# Computational notebook: an antibody Fv against a bacterial Trm112 family protein

Target, a Trm112 family protein from Bacteria: MALQPWFAQLLVCPESKKPLIYFRDENFLFCPDSKLKYRIEDDIPVLLVDEAERLSDERVAELLAAAREQGLVS

Starting design, an antibody Fv with heavy and light variable domains: VH: EVQLQQSGAELVRAGSSVKMSCKASGYTFTDYLINWVKQRPGQGLEWIGYIFPLQDVAKYNEKFKGKTTLTVDKSSSTAYMQLRSLTSEDSAVYFCARNLTRYGTAAFAYWGQGTTLTVSS VL: DISMTQGTSSLSARLGDRVTISCRASQDISNYLNWYQQKPDGTVSLLIYYANKLRSGVPSRFSGSGSGTDYSLTISTLEQEDIATYFCQQTNSPPFTFGGGTKLEIK

In silico complex, binder last:
Amino acid sequence: MALQPWFAQLLVCPESKKPLIYFRDENFLFCPDSKLKYRIEDDIPVLLVDEAERLSDERVAELLAAAREQGLVS
Amino acid sequence: EVQLQQSGAELVRAGSSVKMSCKASGYTFTDYLINWVKQRPGQGLEWIGYIFPLQDVAKYNEKFKGKTTLTVDKSSSTAYMQLRSLTSEDSAVYFCARNLTRYGTAAFAYWGQGTTLTVSS
Amino acid sequence: DISMTQGTSSLSARLGDRVTISCRASQDISNYLNWYQQKPDGTVSLLIYYANKLRSGVPSRFSGSGSGTDYSLTISTLEQEDIATYFCQQTNSPPFTFGGGTKLEIK
């Protein structure tokens, strides 16, 4: 089950303390500042830095472009 | 099991502030939103806002922005609501309530007993 | 803001009656609709969430139905303990608004 938009909007990165970007169709949370991807297991965000996937600069750029294309960032 | 114990009734003067509490027990406090609800007789129920203790993030009904501040103390598993610049319109019963699930639906599954606030001139 | 309208502010019914309480949203709320019971002593309990899901421990005589903007709470066989005020609430988007309530009384 996908997160409701109003709930996803309140989630912040535990490392950077900045808002997370929610990719609804792929069902994960992304922090561009810390370069971290957080998974969602059984509708529960796993907001733990040591369990997050650390992303390359190239992957961060790809996700930022996708977020702009989908209207997830201003 | 899950319990929300609210602070006692308050009688306060118009123009002052009040801070009421909602102590949670029986679950992991940081995992669930705490909502606050106002009830005046004949006016029904109004949602004031929520606070997410894990993220220390609050969201307010625009009607109550400027009137209210929601905070938490994680060490005591207690949520607080402060109301400022009190008027007779603020006289009501105030409830805290916890969501049913950690994520997904915002159904208010557990309610405190309510705190009655009376504002005198 | 999404406004919630309950069709009647009070209802009188007899023990054993089938009772239906209506609730209408000012726009589609995608089944993010909850029903609460407030007893005369002020105690509030969740009965139904997501339009038709019965909260664990709630008697099966309670049921929810509807979709889009129109929703209903049904008590199949009214019992003495069901004397209360019933509120609908949408949680599709903040602010999470409530209906005005329907007070249920015994004839």

Residues are numbered sequentially along each chain. Every structure and every binding change below is computed, taken from how a structure prediction model rates each variant's interface, and none is measured.

## Heavy CDR-H1 and CDR-H2, facing Trp6 and Leu10

**Trial 1.** The substitution is heavy p.Asp31Asn, and it is likely a wash in predicted binding. Asp31 sits in CDR-H1 and has no steady contact with the target in the starting model. Asn31 has none either. The swap removes a negative charge while keeping a similar size, and with no target residue engaged before or after, a flat prediction is unsurprising. The parent sequence stays as it is, with Asp31.

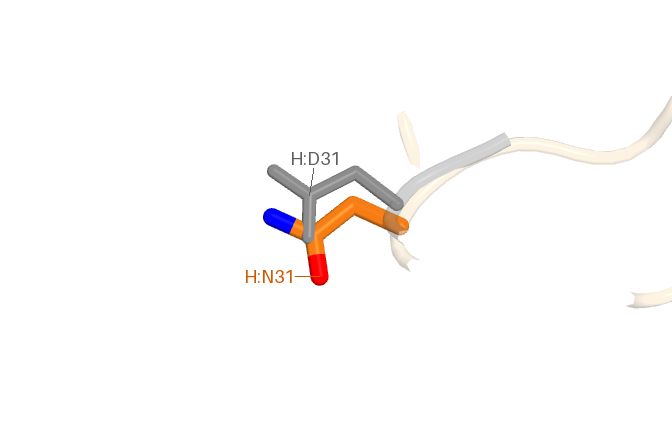
Heavy p.Asp31Asn in close-up, old side chain gray and new one orange; no residue of the target, which would be blue, is close enough to be drawn. Each close-up shows one of several predicted models, with close polar atoms joined by dashes; the text counts only contacts that most of the models share.

**Trial 2.** Mutation: heavy p.Tyr50Ala + heavy p.Gln55Asp + light p.Tyr32Leu + light p.Pro94Tyr. Predicted binding call: weakened relative to the parent sequence.

In the parent, heavy Tyr50 (CDR-H2) lies against target Trp6 and Leu10, two helix residues. Heavy Gln55, also in CDR-H2, uses its side chain to hydrogen-bond the backbone of target Val12. Light Tyr32 (CDR-L1) rests on target Gln4, and light Pro94 (CDR-L3) on Trp6. With all four changed, the model no longer settles on a reliable binding arrangement, so no new contacts can be read. Four established contacts are disturbed at once, and the trial cannot say which loss matters most. The parent sequence is kept.

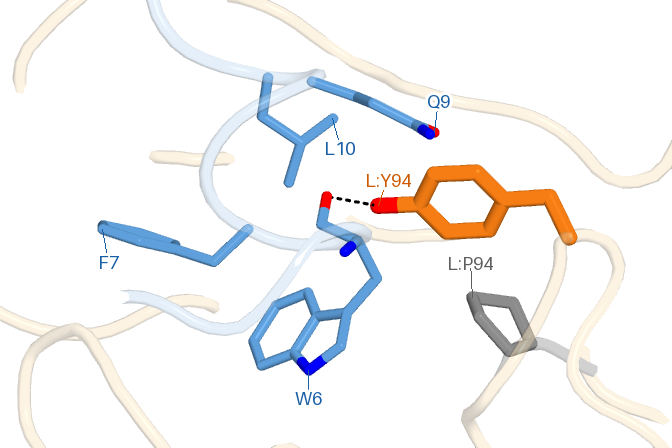
Light p.Pro94Tyr in close-up, with target Trp6, Phe7, Gln9 and Leu10.

**Trial 3.** The heavy p.Tyr50Asp variant looks, in the prediction, like a worse binder than the parent sequence. This substitution stands alone, so the result belongs to position 50. Tyr50 offers a broad aromatic face to target Trp6 and Leu10; Asp50 offers a short, charged side chain, and the model finds no dependable pose for it. The likely reason is that a negative charge is poorly matched to these hydrophobic neighbours. Tyr50 remains in the parent sequence.

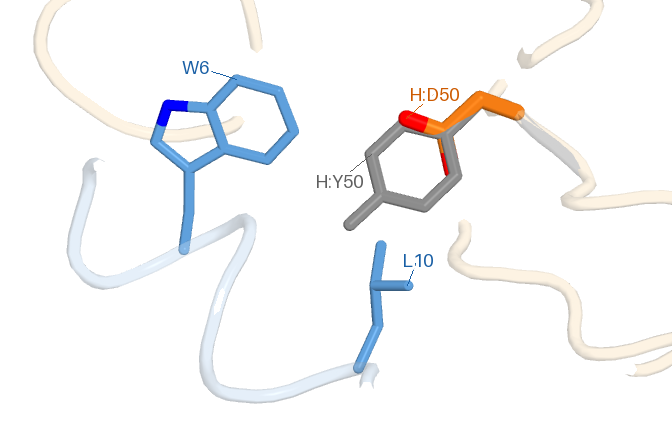
Heavy p.Tyr50Asp laid onto the earlier design's pose, with target Trp6 and Leu10.

## The CDR-H3 tip, between Gln4 and Asp43

**Trial 4.** Heavy p.Tyr103Ser + heavy p.Gly104Ser is likely an improvement in predicted binding. Both residues sit in CDR-H3. Tyr103 starts out spread over target Phe7, Asp43, Ile44 and Pro45; Ser103 keeps only Asp43 and Ile44. Gly104 has only marginal contact with Gln4 and Trp6, whereas Ser104 rests on Gln4 and hydrogen-bonds its backbone through the new side chain.

Elsewhere, heavy Leu33 gains contact with target Leu10, light Tyr50 reaches Met1, and light Asn92 hydrogen-bonds Gln4. Heavy Gln55 gives up its hydrogen bond to the Val12 backbone. The small polar residues plausibly let the loop engage Gln4 better, though the two changes are not separated. Both are carried forward, and the parent sequence now has Ser103 and Ser104.

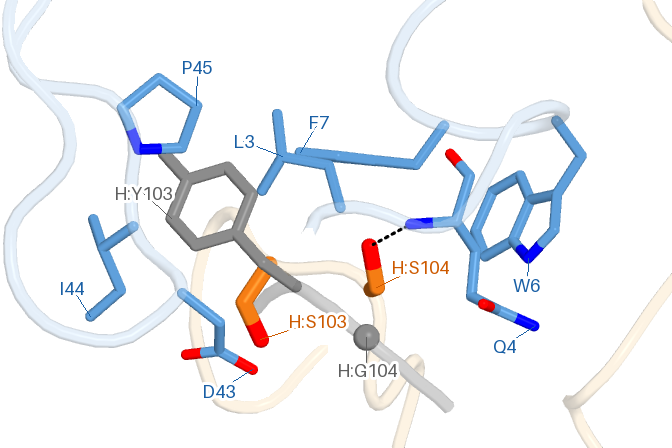
Heavy p.Tyr103Ser and p.Gly104Ser in close-up, with target Leu3, Gln4, Trp6, Phe7, Asp43, Ile44 and Pro45.

**Trial 5.** Mutation: heavy p.Asp31Asn + heavy p.Ser103Asp + heavy p.Thr105Ser + light p.Asn92Asp. Predicted binding call: weakened relative to the parent sequence.

Heavy Asp103 contacts target Phe7 and Asp43, placing like charges close together, where Ser103 met Asp43 and Ile44. Light Asp92 keeps a backbone hydrogen bond to Gln4 but loses the one made by the Asn92 side chain. Heavy Ser104 also drops its hydrogen bond to the Gln4 backbone. Heavy Asn31 still has no steady contact, and Ser105 makes only a marginal one, with Gln4 instead of Asp43.

Fewer polar links to Gln4 may contribute, even though heavy Gln55 regains its bond to Val12 and light Thr91 adds a backbone bond to Gln4. The four changes cannot be ranked against one another. None is kept.

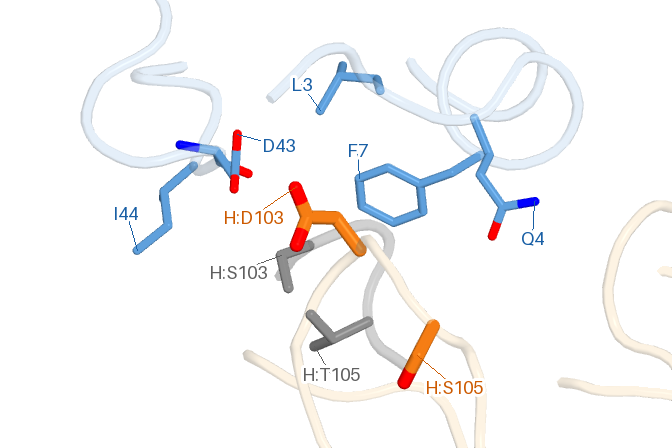
Heavy p.Ser103Asp and p.Thr105Ser in close-up, with target Leu3, Gln4, Phe7, Asp43 and Ile44.

**Trial 6.** The heavy p.Ser103Ile variant looks, by prediction, like a worse binder than the parent sequence. Ser103 is small and polar, and it touches target Asp43 and Ile44. Isoleucine is bulkier and purely hydrophobic, and the model gives it no trustworthy pose. A plausible reason is that a side chain with no polar group suits the neighbourhood of charged Asp43 poorly. Ser103 stays.

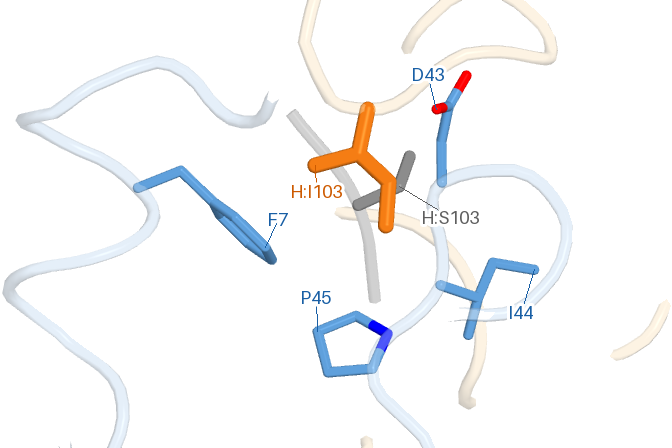
Heavy p.Ser103Ile in close-up, with target Phe7, Asp43, Ile44 and Pro45.

**Trial 7.** Heavy p.Ser104Phe is likely a large setback for predicted binding. In the parent, Ser104 rests on target Gln4 and bonds to its backbone. Phenylalanine cannot make that side-chain hydrogen bond and is far larger; the model loses confidence in the whole arrangement. Size is the likelier problem, an inference from how small the accepted residue is. The parent sequence keeps Ser104.

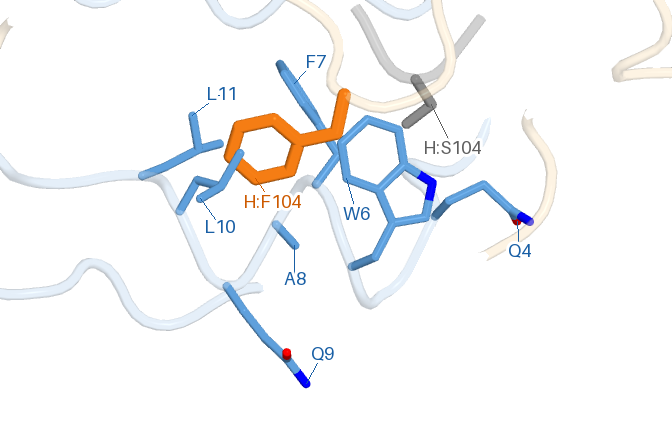
Heavy p.Ser104Phe laid onto the earlier design's pose, with target Gln4, Trp6, Phe7, Ala8, Gln9, Leu10 and Leu11.

**Trial 8.** Mutation: heavy p.Phe52Tyr + heavy p.Ser104Trp. Predicted binding call: greatly weakened relative to the parent sequence.

Heavy Phe52, in CDR-H2, has only slight contact with target Leu10 in this parent, while Ser104 holds Gln4. Neither new residue can be placed reliably. Tryptophan is again a large aromatic at position 104, so crowding is a reasonable suspicion, in line with p.Ser104Phe. The part played by p.Phe52Tyr, which merely adds a hydroxyl, cannot be isolated. Both substitutions are dropped.

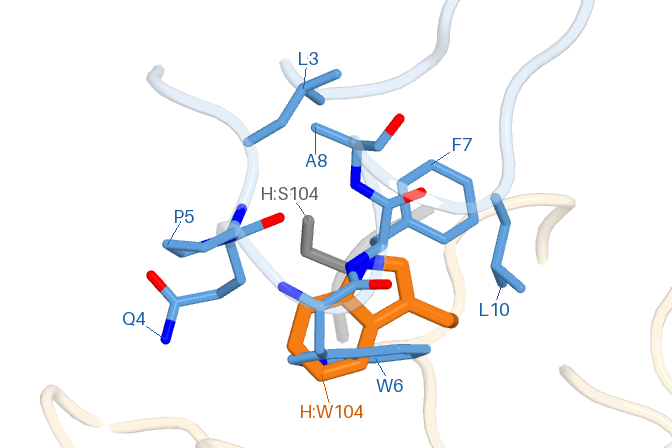
Heavy p.Ser104Trp laid onto the earlier design's pose, with target Leu3, Gln4, Pro5, Trp6, Phe7, Ala8 and Leu10.

## Light-chain aromatics and the heavy-chain loops

**Trial 9.** The light p.Tyr32His + light p.Phe96Lys variant looks, in the prediction, like a far worse binder than the parent sequence. Tyr32 contacts target Gln4, and Phe96, in CDR-L3, lies against Trp6. Once both are changed, no reliable pose remains. Replacing an aromatic ring with a charged lysine beside Trp6 is a likely cost, but the histidine change comes with it and the two are not separated. Tyr32 and Phe96 are retained.

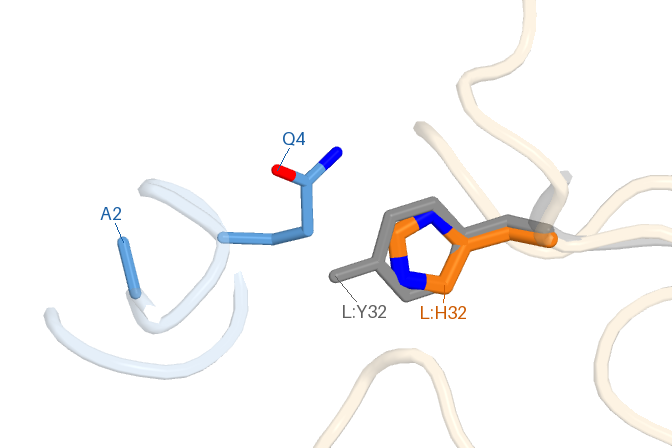
Light p.Tyr32His laid onto the earlier design's pose, with target Ala2 and Gln4.

**Trial 10.** Heavy p.Tyr50Ala + heavy p.Phe52Tyr + heavy p.Arg102Lys + heavy p.Ser104Gly is likely an improvement in predicted binding. The antibody shifts its position on the target.

Ala50 no longer has steady contact where Tyr50 met Trp6 and Leu10. Tyr52 now lies on target Leu11, and Lys102 rests on Ile44, where Arg102 had only marginal contacts. Gly104 gives up the hydrogen bond to Gln4 and comes only lightly near Trp6 and Phe7. Around them, heavy Leu33 trades Leu10 for Phe7, heavy Val57 meets Leu10, and heavy Gln55 regains its side-chain bond to the Val12 backbone. Light Tyr50 loses Met1, and light Asn92 loses its bond to Gln4.

The new contacts from CDR-H2 may offset those given up, but no single substitution earns the credit. All four are carried forward: the parent sequence now has Ala50, Tyr52, Lys102 and Gly104, alongside Ser103.

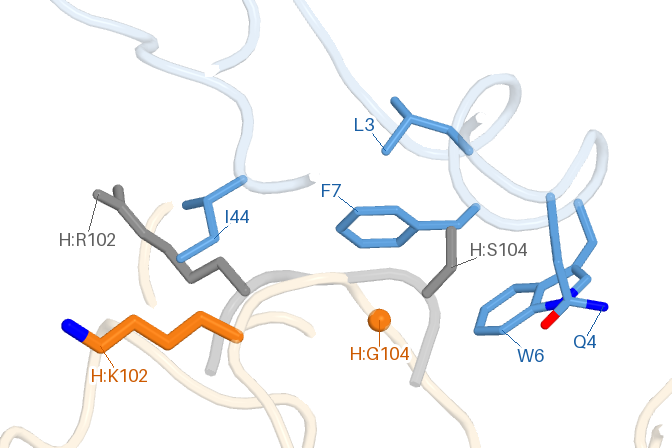
Heavy p.Ser104Gly and p.Arg102Lys in close-up, with target Leu3, Gln4, Trp6, Phe7 and Ile44.

## Around Trp6: the light chain and heavy Leu33

**Trial 11.** Mutation: light p.Tyr32Gln + light p.Phe96Met. Predicted binding call: weakened relative to the parent sequence.

Met96 still lies on target Trp6, as Phe96 did, but Gln32 makes only a faint contact with Gln4. Heavy Gln55 and Val57 lose their packing on Val12, and light Thr91 loses its backbone hydrogen bond to Gln4. New contacts from heavy Asp31 to Ile44, Ala50 to Trp6 and Ser103 to Leu3 do not rescue the prediction. Both substitutions remove an aromatic ring, a plausible shared cost that the pair cannot apportion. Neither is kept.

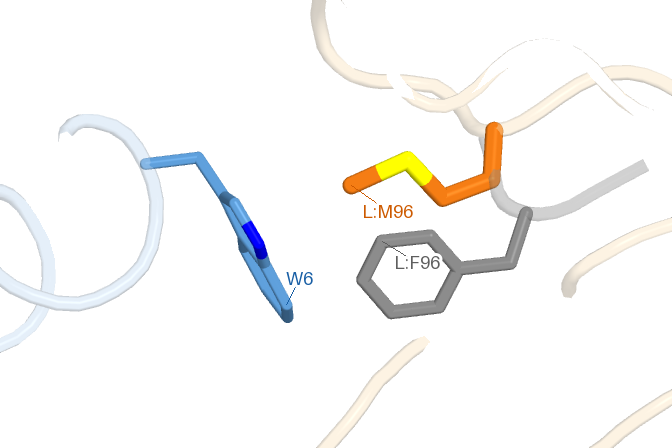
Light p.Phe96Met in close-up, with target Trp6.

**Trial 12.** The light p.Thr91Gln variant looks, by prediction, like a worse binder than the parent sequence. Thr91 belongs to CDR-L3 and hydrogen-bonds target Gln4 through its backbone. Gln91 makes the same backbone bond, so the listed contacts do not explain the drop. Glutamine is longer than threonine, but whether that length causes trouble is not shown. Thr91 stays.

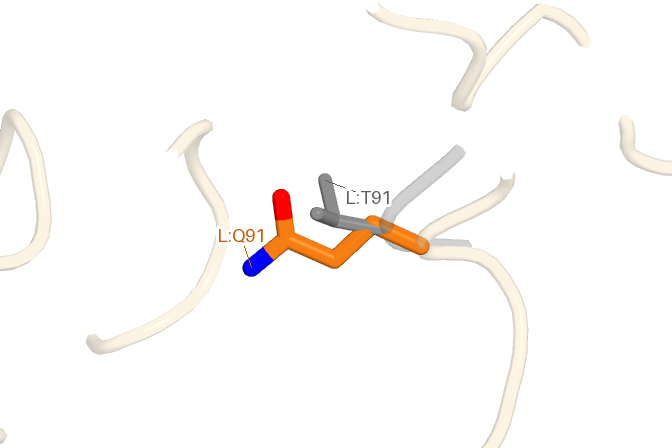
Light p.Thr91Gln in close-up; no target residue is close enough to be drawn.

**Trial 13.** Heavy p.Leu33Ile is likely a setback for predicted binding. Leu33, in CDR-H1, packs against target Trp6 and Phe7, and Ile33 touches the same two residues. Both side chains are hydrophobic and equal in atom count, differing only in where they branch. The contacts leave the result unexplained; a subtle difference in fit is possible. The parent sequence keeps Leu33.

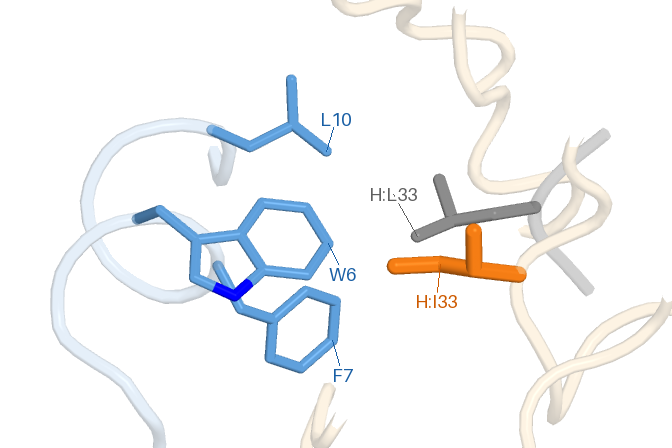
Heavy p.Leu33Ile in close-up, with target Trp6, Phe7 and Leu10.

**Trial 14.** Mutation: light p.Phe96Tyr. Predicted binding call: greatly weakened relative to the parent sequence.

Phe96 lies against target Trp6. Tyrosine keeps the ring and adds one hydroxyl, yet the model cannot place it with confidence. Since this is a single substitution, the loss belongs to position 96, and the added polarity or size is the likely reason. Phe96 remains.

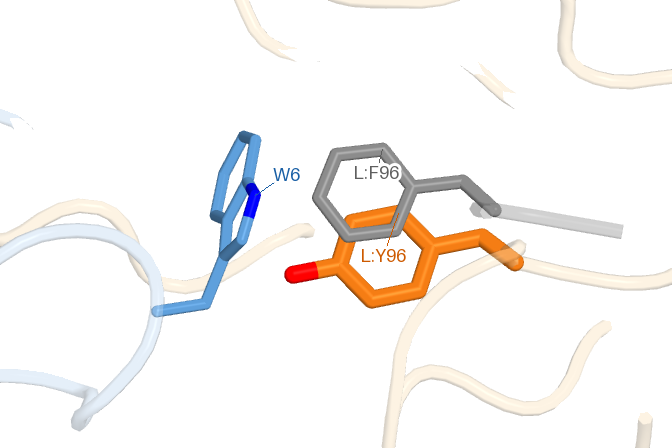
Light p.Phe96Tyr in close-up, with target Trp6.

## CDR-H3 and the light chain, from Asp42 to Trp6

**Trial 15.** The heavy p.Ser103Asp variant looks, in the prediction, like a far better binder than the parent sequence. Ser103 touches only target Asp43 in this parent. Asp103 contacts Leu3 and Asp43, and its backbone hydrogen-bonds the backbone of Gln4. Nearby, heavy Lys102 forms a salt bridge with target Asp42, heavy Asp31 reaches Ile44, and heavy Lys59 meets Trp6.

There are losses: heavy Val57 leaves Val12, light Tyr32 loses its packing on Gln4, and light Thr91 loses its backbone bond there. Asp103 also sits near the like-charged Asp43, an apparent cost. The attraction between Lys102 and Asp42 plausibly helps outweigh it. The same substitution sits in the weaker group of trial 5, but on a different parent and with three companions. Asp103 is carried forward.

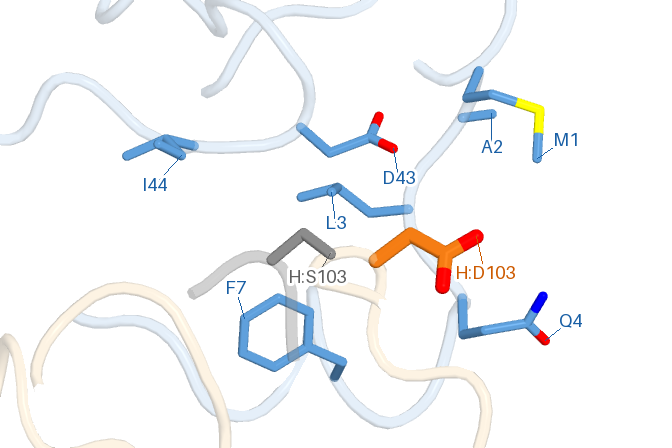
Heavy p.Ser103Asp in close-up, with target Met1, Ala2, Leu3, Gln4, Phe7, Asp43 and Ile44.

**Trial 16.** Light p.Tyr32His + light p.Phe96Leu is likely a setback for predicted binding. Tyr32 has only slight contact with target Gln4 in this parent, and His32 has no steady contact. Leu96 loses the packing on Trp6 that Phe96 provides, and heavy Gly104 loses its backbone hydrogen bond to Trp6. Losing the aromatic ring beside Trp6 is a plausible cause, though the two changes are not separated. The parent sequence stands.

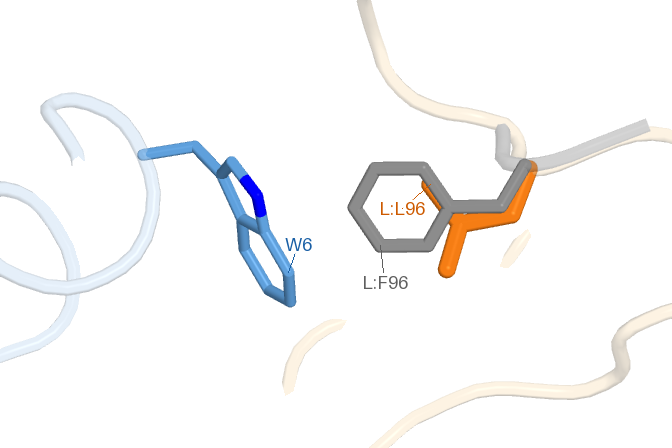
Light p.Phe96Leu in close-up, with target Trp6.

The overall best is therefore the sequence from trial 15, predicted to bind far better than the starting design. It differs from the start by heavy p.Tyr50Ala, p.Phe52Tyr, p.Arg102Lys and p.Tyr103Asp; position 104 is glycine once more.

Final design: VH: EVQLQQSGAELVRAGSSVKMSCKASGYTFTDYLINWVKQRPGQGLEWIGAIYPLQDVAKYNEKFKGKTTLTVDKSSSTAYMQLRSLTSEDSAVYFCARNLTKDGTAAFAYWGQGTTLTVSS VL: DISMTQGTSSLSARLGDRVTISCRASQDISNYLNWYQQKPDGTVSLLIYYANKLRSGVPSRFSGSGSGTDYSLTISTLEQEDIATYFCQQTNSPPFTFGGGTKLEIK

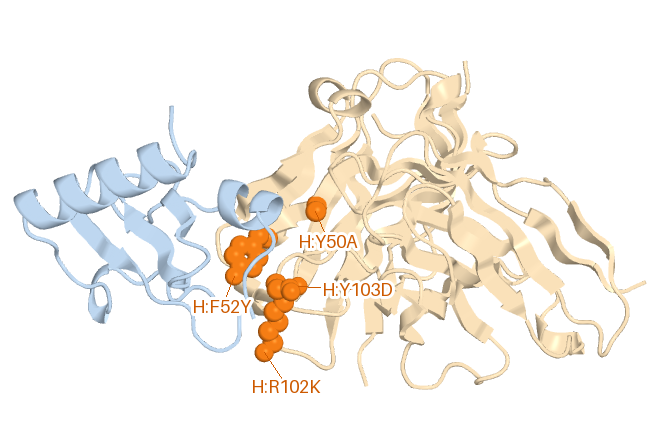
The whole final complex, target pale blue and binder pale orange, with the side chains that differ from the start as orange spheres.

## What this target wants from a binder

The predictions favor a hydrophobic centre around target Trp6, Phe7 and Leu10, with polar and charged contacts at its edges. Light Phe96 is the clearest anchor: tyrosine alone is far worse, and lysine, methionine and leucine all appear in weaker pairs. Heavy Leu33 is best left as leucine, since even isoleucine costs something. Light Tyr32 is worth keeping, though its replacements are tested only alongside changes at Phe96. Light Thr91 is also favored over glutamine, for reasons the contacts do not reveal.

In CDR-H2, position 50 should avoid aspartate. Alanine is acceptable in the trial 10 combination but not in that of trial 2, so its own effect is unknown. Tyrosine at 52 likewise depends on its companions. Gln55 is a sensible residue to preserve for its side-chain bond to the Val12 backbone, although its only replacement is tested in a group.

In CDR-H3, position 104 wants a small residue, glycine or serine; phenylalanine is far worse alone, and tryptophan is far worse in a pair. Position 103 favors aspartate in the final setting, with Lys102 bridging to Asp42, while isoleucine is disfavored in the earlier one. Acidic residues near Asp42 and Asp43 therefore need care: the predictions favor one beside a well-placed lysine, not negative charge in general.